The target is a DUF306 domain-containing protein from Nonlabens.

Target sequence: MKTFVSIFLVGFLLISLNSCDETRQVLNTGSRVELNGSYNVTQLNGTTVNNNQTINFNGLGKTVSGNAGCNTYNASFTIETYQLTIGDVALTRKSCPDMKAENDFLAALDKVTSYQKTDGTLNLLDANNNIVIKAAAAN

Starting nanobody, numbered sequentially along the chain: QVQLVETGGGLVQPGGSLRLSCTASGFTFKIRLTTWYRQAPGKQRELVAVINSGGSYINYTDSVRGRFTISRDNTKNMVYLQMNSLKPEDTAVYYCNVPSSNSWGQGTQVTVSS

This is the structural model for those sequences.
Amino acid sequence: MKTFVSIFLVGFLLISLNSCDETRQVLNTGSRVELNGSYNVTQLNGTTVNNNQTINFNGLGKTVSGNAGCNTYNASFTIETYQLTIGDVALTRKSCPDMKAENDFLAALDKVTSYQKTDGTLNLLDANNNIVIKAAAAN
Amino acid sequence: QVQLVETGGGLVQPGGSLRLSCTASGFTFKIRLTTWYRQAPGKQRELVAVINSGGSYINYTDSVRGRFTISRDNTKNMVYLQMNSLKPEDTAVYYCNVPSSNSWGQGTQVTVSS
Repeated sequence: MKTFVSIFLVGFLLISLNSCDETRQVLNTGSRVELNGSYNVTQLNGTTVNNNQTINFNGLGKTVSGNAGCNTYNASFTIETYQLTIGDVALTRKSCPDMKAENDFLAALDKVTSYQKTDGTLNLLDANNNIVIKAAAAN
Repeated sequence: QVQLVETGGGLVQPGGSLRLSCTASGFTFKIRLTTWYRQAPGKQRELVAVINSGGSYINYTDSVRGRFTISRDNTKNMVYLQMNSLKPEDTAVYYCNVPSSNSWGQGTQVTVSS
């Protein structure tokens, strides 16, 4: 029946190469980009930081990337009902004189299970609803 | 909740080797980013080594680089720290931390003395 819903939408569009597998896309006109944009990290675990750490969400591609403090990073993410899951984080391999700032950011990022957005502020929260990363929208 | 367990510590002479293991007891939980820390008596806990979930990112603090090797076996859900050319300065309790678990193990004691 799922396939029928997609097929029912357009009788004459059966020749379209895009129609069939857009299925999940049956009604993706309301495709929700719940998390998108560039952010500058301002706090880790409640402590103010200034380490040039950034978080850039691509809401359509479902990727997150940025600077972890020394290396750049990227990962996939998924969102279901405000639950945010960040996948395995890949990083560049620059030699860094102090790994603490980068590790603290990566550790905080690895704890993230949800998010809140308020007035240009992005809060990323752990499973106990503690804010582990606070970030400001980048203009 | 995941419980992390460190094993493999012990007493060893300078120049010796030890292999530490980090495991999780809550078996459906996949160990992700993992960091080894150590804490000597009267000192702050310090970062030693880090490995990401896929093993493509590995880093070490300068004092252990070239002597310690972090690795993982994802089929066994385990992370290891191979410690070679051990020095008295490496004497500490060693902890593995998996940030996504929100927990720490009890640690394993490493003592390097003649």

The structures and binding effects described here may be plausible, but all are computed and none is measured.

## Mutant 1

In the binder's CDR2, Tyr57 rests against the target's Leu91 and Leu106 and hydrogen bonds to its Glu102. What does p.Tyr57Val do?

Predicted binding is greatly reduced, and no reliable complex emerges. Valine is hydrophobic, but it probably lacks the reach to cover both leucines, and it has no hydroxyl for the glutamate. The starting design remains the running best.

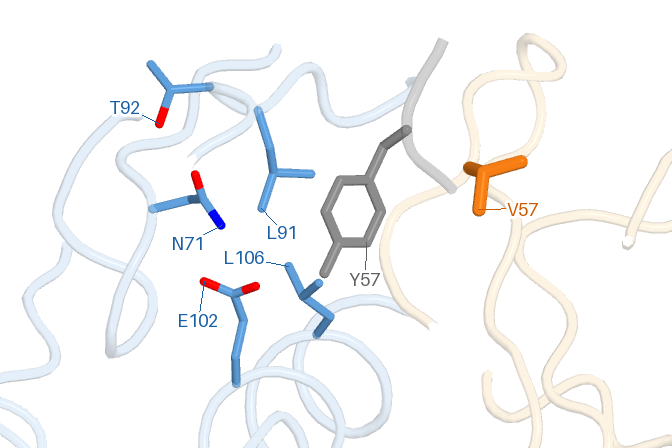
The p.Tyr57Val swap is overlaid on the earlier pose near the target's Leu91, Glu102 and Leu106, with the old side chain gray, the new one orange and target residues blue. Dashes in these pictures mark polar contacts in a single prediction; the discussion ignores those that don't recur across predictions.

## Mutant 2

The binder's Thr35, in CDR1, hydrogen bonds to Asn103 on a target helix. Can histidine take over in p.Thr35His?

The swap sharply reduces predicted binding and is dropped. The binder's placement becomes uncertain. Histidine can form hydrogen bonds, but its ring may be too bulky for a spot that suits threonine.

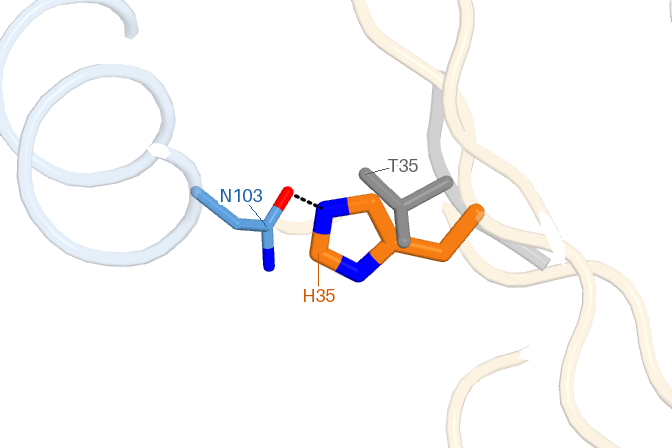
The p.Thr35His swap is shown beside the target's Asn103.

## Mutant 3

Asn52 in the binder's CDR2 hydrogen bonds to the backbone of the target's Val89. How does p.Asn52Lys fare?

Predicted binding is much reduced, with no dependable pose, so Asn52 stays. A bond to the backbone demands the right distance and angle, which a short amide probably supplies better than a long, flexible lysine.

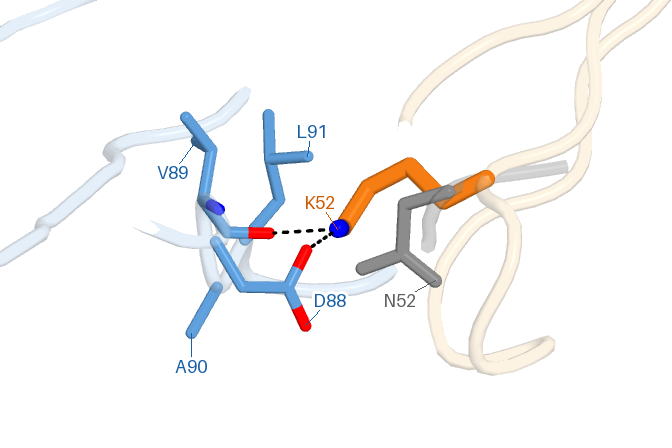
The p.Asn52Lys swap appears with the target's Asp88, Val89, Ala90 and Leu91.

## Mutant 4

The binder's Ser100, in CDR3, only grazes the target's Asp110 and Lys111. What happens with p.Ser100Phe?

A large reduction in predicted binding follows, and the swap is discarded. The complex cannot be modelled with confidence. Light contact need not mean spare room, and the ring may crowd the target helix.

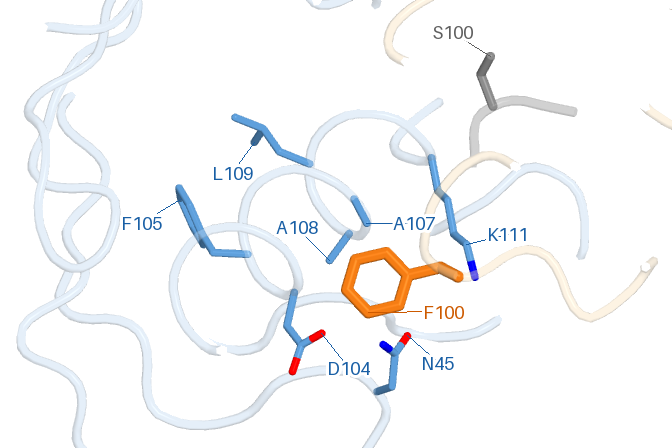
The p.Ser100Phe swap is laid onto the earlier pose near the target's Ala107, Ala108 and Lys111.

## Mutant 5

Ile58 in the binder's CDR2 makes no lasting contact with the target. Does p.Ile58Thr matter?

Predicted binding is improved, and this mutant becomes the running best. Thr58 makes no lasting contact either, so the contacts do not explain the gain. An indirect effect on the neighboring binder residues Tyr57 and Asn59 is possible.

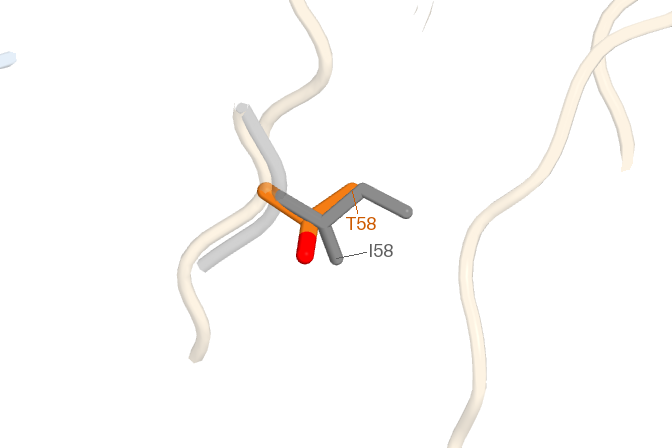
The p.Ile58Thr swap is shown with no target residue close enough to draw.

## Mutant 6

In the running best, the binder's Ser100 just brushes the target's Asp110. What is the effect of p.Ser100Asp?

It greatly reduces predicted binding and is not kept. No trustworthy pose is found. Aspartate is fairly small, but its negative charge may be repelled by the target's Asp110, despite the target's Lys111 nearby.

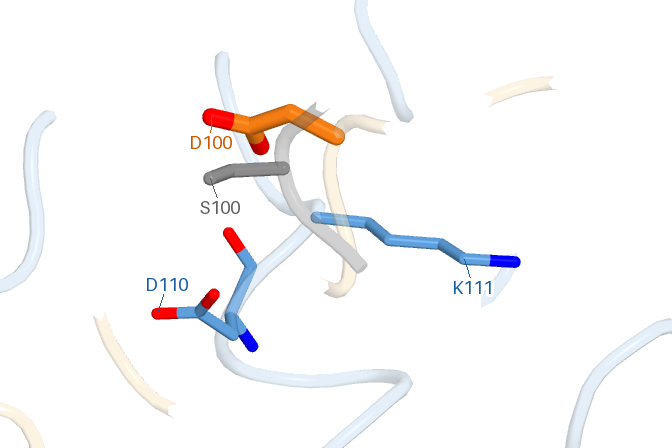
The p.Ser100Asp swap is overlaid on the earlier pose beside the target's Asp110 and Lys111.

## Mutant 7

The binder's Ile31, in CDR1, has no steady partner on the target. How does p.Ile31Leu compare with the running best?

Predicted binding is sharply reduced and the pose becomes unreliable, so Ile31 stays. The contacts offer no explanation. Moving the side chain's branch point might reshape the loop that presents the binder's Arg32 and Leu33.

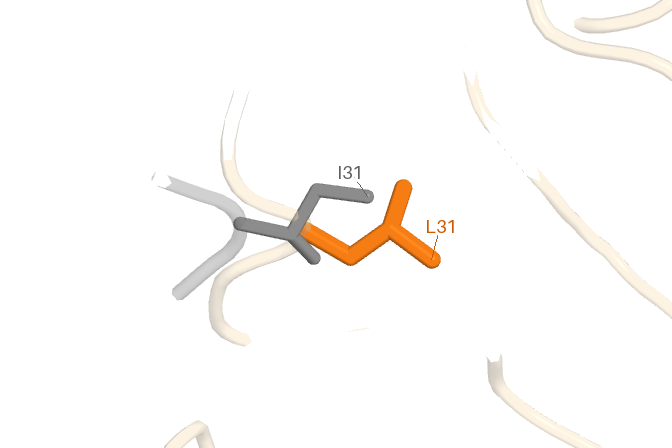
The p.Ile31Leu swap is drawn without target residues, as none lies near enough.

## Mutant 8

The binder's Thr35 bonds to the target's Asn103, while its Tyr57 meets the target's Leu91, Glu102 and Leu106. What comes of p.Thr35Leu + p.Tyr57Ala?

Together they greatly reduce predicted binding, leaving no convincing complex, and neither is kept. Both hydrogen-bonding hydroxyls disappear along with the aromatic ring. Either swap could be responsible.

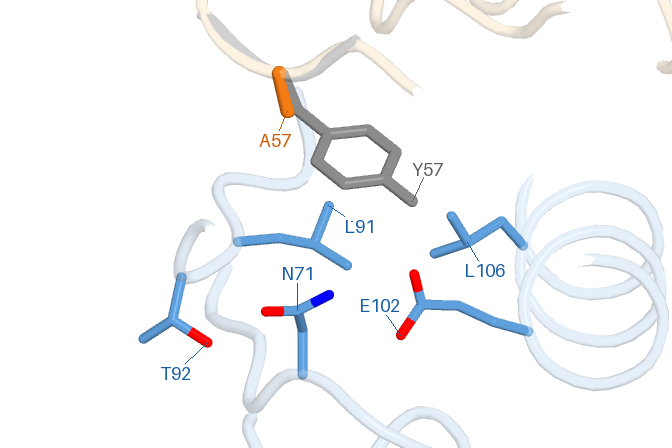
The p.Tyr57Ala swap is laid onto the earlier pose near the target's Leu91, Glu102 and Leu106.

## Mutant 9

Asn59 in the binder's CDR2 lies against the target's Met99. What does lengthening it with p.Asn59Gln do?

The result is improved predicted binding and a new running best. Gln59 keeps the Met99 contact, touches the target's Cys96 and hydrogen bonds to the backbone of its Lys94 and Cys96. The extra methylene probably brings the amide within reach of that loop.

Elsewhere, the binder's Arg32 gains a salt bridge to the target's Asp88 and a bond to its Gly87 backbone, and the binder's Val50 meets the target's Asn103. The backbone bonds from the binder's Ser53 and Gly54 to Asp88 are lost.

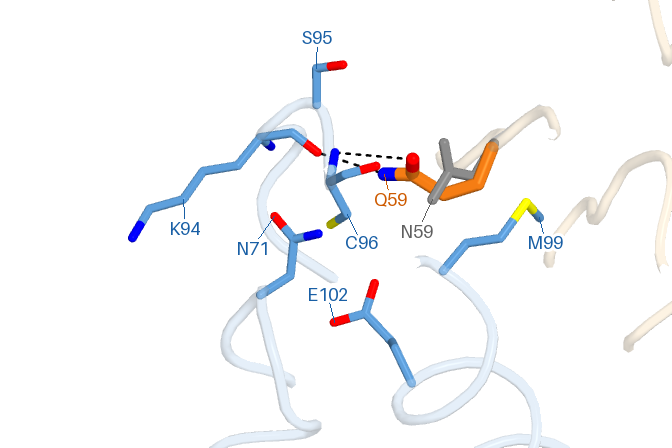
The p.Asn59Gln swap appears with the target's Lys94, Cys96 and Met99.

## Mutant 10

The binder's Ser100 still makes only glancing contact with the target's Asp110. How does removing its hydroxyl with p.Ser100Ala turn out?

Predicted binding is reduced, so the running best keeps serine. Ala100 touches Asp110 just as lightly. However, the binder's Arg32 loses its bond to the target's Gly87 and its close packing against Asp110, and the binder's Ser53 loses a hydrogen bond to the target's Asp88. These indirect losses may account for the decline.

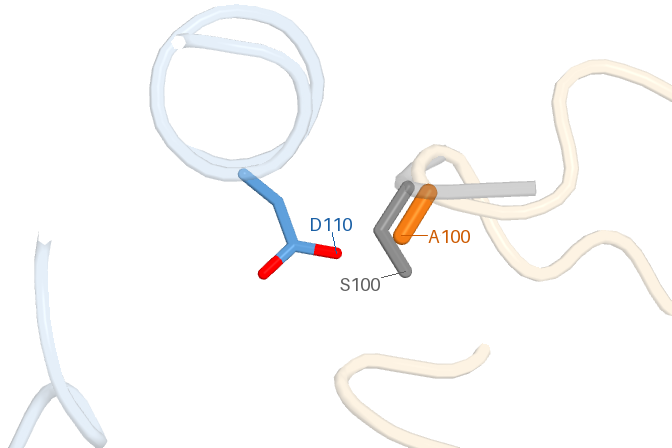
The p.Ser100Ala swap is shown beside the target's Asp110.

## Mutant 11

In the binder's CDR1, Leu33 nestles against the target's Leu106 and Asp110, and Thr35 bonds to the target's Asn103. What follows from p.Leu33Thr + p.Thr35Ala?

Predicted binding is heavily reduced, with no secure placement, and the pair is dropped. Less hydrophobic cover and a missing hydrogen bond could both loosen the hold on the helix, but their effects cannot be separated here.

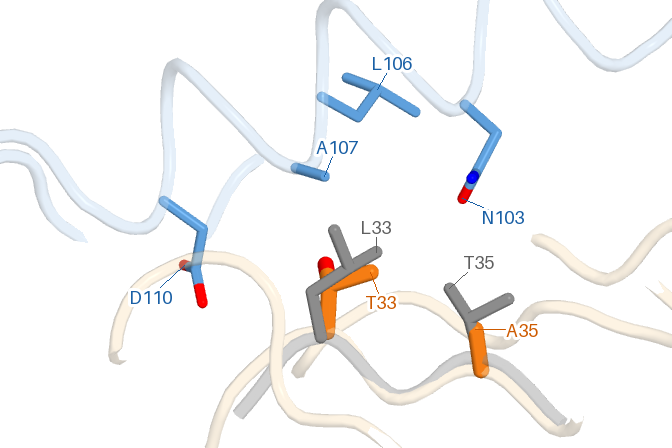
The p.Leu33Thr + p.Thr35Ala swaps are overlaid on the earlier pose near the target's Asn103, Leu106 and Asp110.

## Mutant 12

Lysine, like the binder's Thr35, could donate a hydrogen bond to the target's Asn103. How does p.Thr35Lys perform?

It leaves predicted binding greatly reduced and the pose in doubt, so Thr35 stays. Considered with the histidine, leucine and alanine mutants, this suggests that the position needs to be both compact and polar, although the last two carried a second swap.

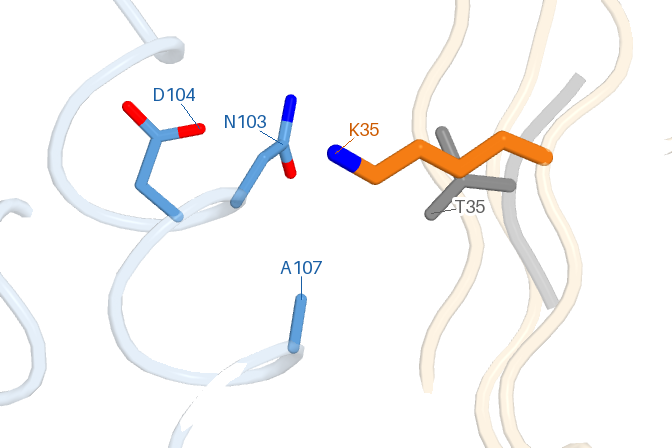
The p.Thr35Lys swap appears with the target's Asn103, Asp104 and Ala107.

## Mutant 13

The binder's Tyr57 lies against the target's Leu91, Glu102 and Leu106 and hydrogen bonds to the glutamate. What does a positive charge do here, in p.Tyr57Arg?

Predicted binding is again much reduced, and the swap is set aside. No well-defined complex forms in the model. Arginine could in principle pair with Glu102, but it probably makes a poor substitute for a ring against the two leucines.

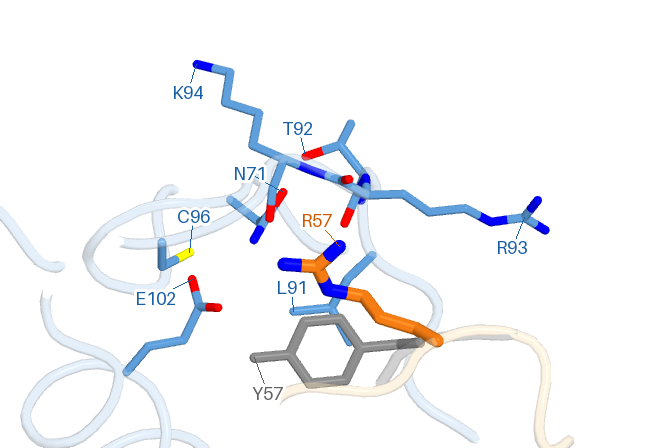
The p.Tyr57Arg swap is laid onto the earlier pose near the target's Leu91, Arg93 and Glu102.

## Mutant 14

The binder's Gly54, in CDR2, now has no steady target contact, and its Ser100 skims the target's Asp110. What does p.Gly54Gln + p.Ser100Ala bring?

The pair improves predicted binding and joins the running best. Gln54 settles against the target's Asp88, and the backbone of Ala100 hydrogen bonds to Asp110. Since p.Ser100Ala alone reduces predicted binding in the same parent, Gln54 appears to make the difference, perhaps by steadying the pose. It is not tested with Ser100, so the two swaps may depend on each other.

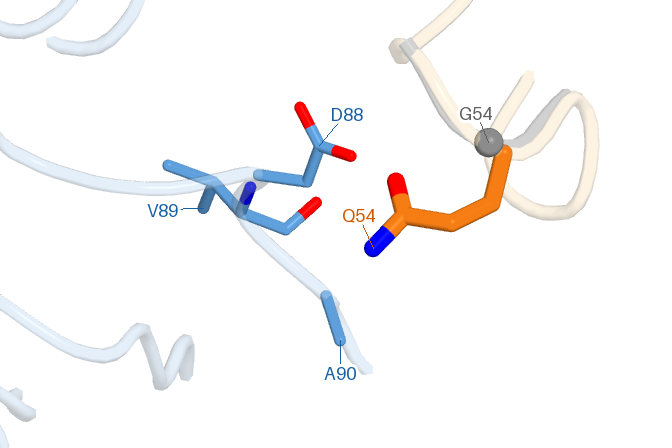
The p.Gly54Gln swap is shown with the target's Asp88, Val89 and Ala90.

## Mutant 15

Arg32 in the binder's CDR1 forms salt bridges with the target's Asp88 and Asp110 and bonds to the backbone of its Ile86 and Gly87. Can histidine stand in, with p.Arg32His?

Predicted binding is steeply reduced, no credible pose remains, and Arg32 is retained. Histidine is shorter and mostly uncharged at neutral pH, so it is unlikely to link both aspartates while also reaching the backbone.

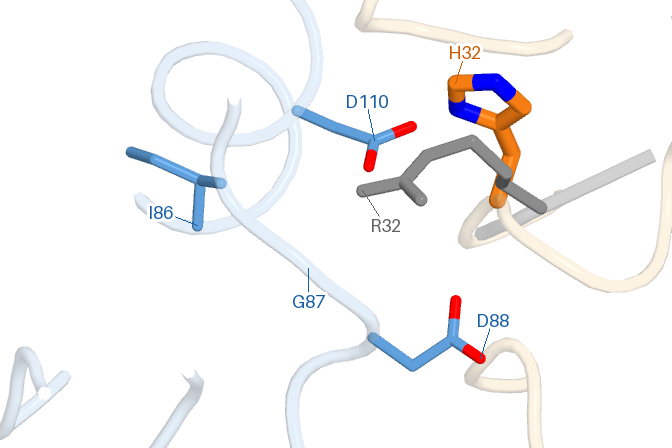
The p.Arg32His swap is overlaid on the earlier pose among the target's Ile86, Gly87, Asp88 and Asp110.

## Mutant 16

The binder's Ser53, in CDR2, touches and hydrogen bonds to the target's Asp88. What happens with p.Ser53Arg?

The swap greatly reduces predicted binding and is not carried forward. Arg53 does form a salt bridge with Asp88, but the binder's Arg32 loses its own. The binder also loses Tyr57's packing against the target's Glu102 and Ala100's bond to the target's Asp110. The two arginines seem to compete for one aspartate, unsettling the wider interface.

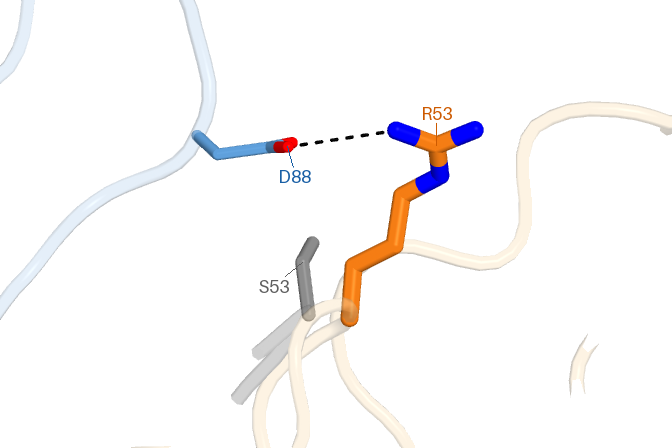
The p.Ser53Arg swap appears beside the target's Asp88.

## Mutant 17

The binder's Arg32 engages the target's Ile86, Gly87, Asp88 and Asp110, and its Asn52 bonds to the target's Val89 backbone. How does p.Arg32Val + p.Asn52Trp fare?

Predicted binding is far reduced, without a reliable pose, and both swaps are dropped. Valine cannot make salt bridges, and tryptophan may be too large beside the target loop. Both ideas fit the earlier single swaps at these positions, but this mutant cannot divide the blame.

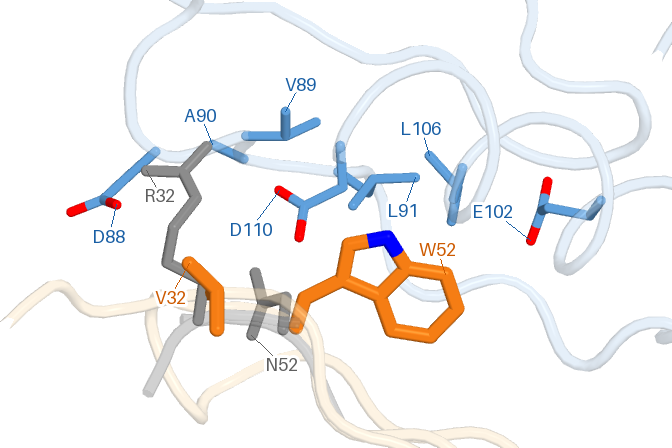
The p.Arg32Val + p.Asn52Trp swaps are laid onto the earlier pose near the target's Asp88, Val89, Leu91 and Asp110.

## Mutant 18

The binder's Ser56, in CDR2, bonds through its backbone to the target's Arg93, while its Tyr57 meets the target's Leu91, Glu102 and Leu106. What results from p.Ser56Lys + p.Tyr57Phe?

A large reduction in predicted binding leaves the running best as it is. The pose is uncertain. Phenylalanine keeps the ring but cannot hydrogen bond to Glu102, and lysine may be repelled by the target's Arg93 and Lys94. Neither swap is tested alone.

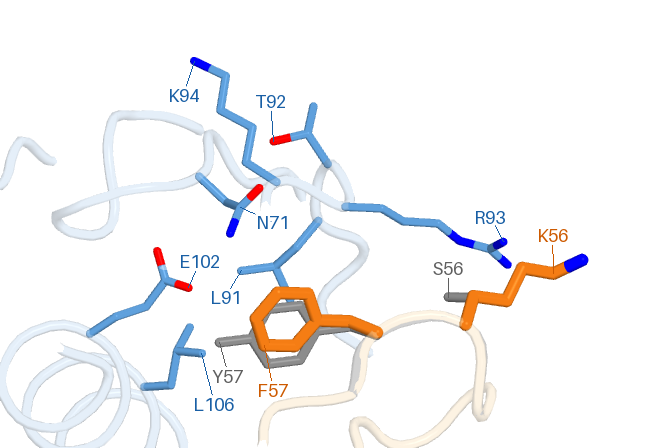
The p.Ser56Lys + p.Tyr57Phe swaps are overlaid on the earlier pose near the target's Leu91, Arg93, Lys94 and Glu102.

## The design and its target

The best design overall is mutant 14, carrying p.Gly54Gln + p.Ile58Thr + p.Asn59Gln + p.Ser100Ala. Its predicted binding is greatly improved over the start, and its interface is modelled with confidence.

Final sequence: QVQLVETGGGLVQPGGSLRLSCTASGFTFKIRLTTWYRQAPGKQRELVAVINSQGSYTQYTDSVRGRFTISRDNTKNMVYLQMNSLKPEDTAVYYCNVPASNSWGQGTQVTVSS

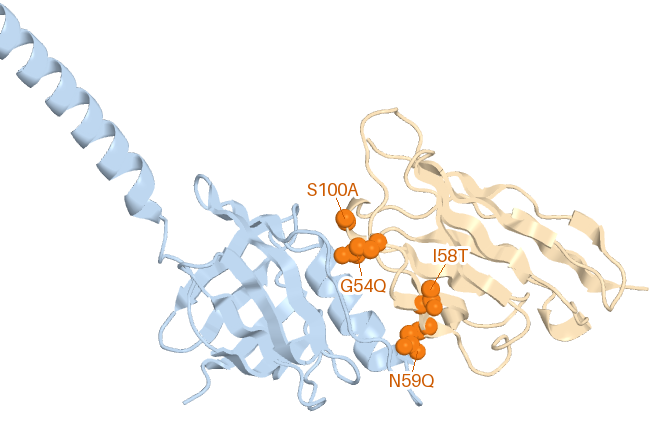
The final complex shows the target in pale blue and the binder in pale orange, with side chains that differ from the start as orange spheres.

At the target's Asp88 and Asp110, the predictions favor one bridging arginine at binder position 32. The binder's Lys30 also pairs with Asp88, while its neutral Ser53 and Gln54 sit against that residue. Along the target's loop, the predictions favor amides of suitable length: binder Asn52 for the Val89 backbone, and binder Gln59 for the Lys94 and Cys96 backbone.

The target's Leu91, Glu102 and Leu106 appear to want a ring with a hydroxyl, supplied by binder Tyr57, with binder Leu33 adding hydrophobic cover. The target's Asn103 takes hydrogen bonds from the binder's compact Thr35 and framework Tyr37. The binder's Leu47, Val50 and Pro99 also contact the helical surface, though these and Tyr37 are untested.

The predictions disfavor replacing the binder's Arg32 or Tyr57, enlarging positions 35 or 52, adding arginine at 53, and putting a bulky or acidic residue at 100. Positions away from the target also matter, with isoleucine favored at binder position 31 and threonine at 58.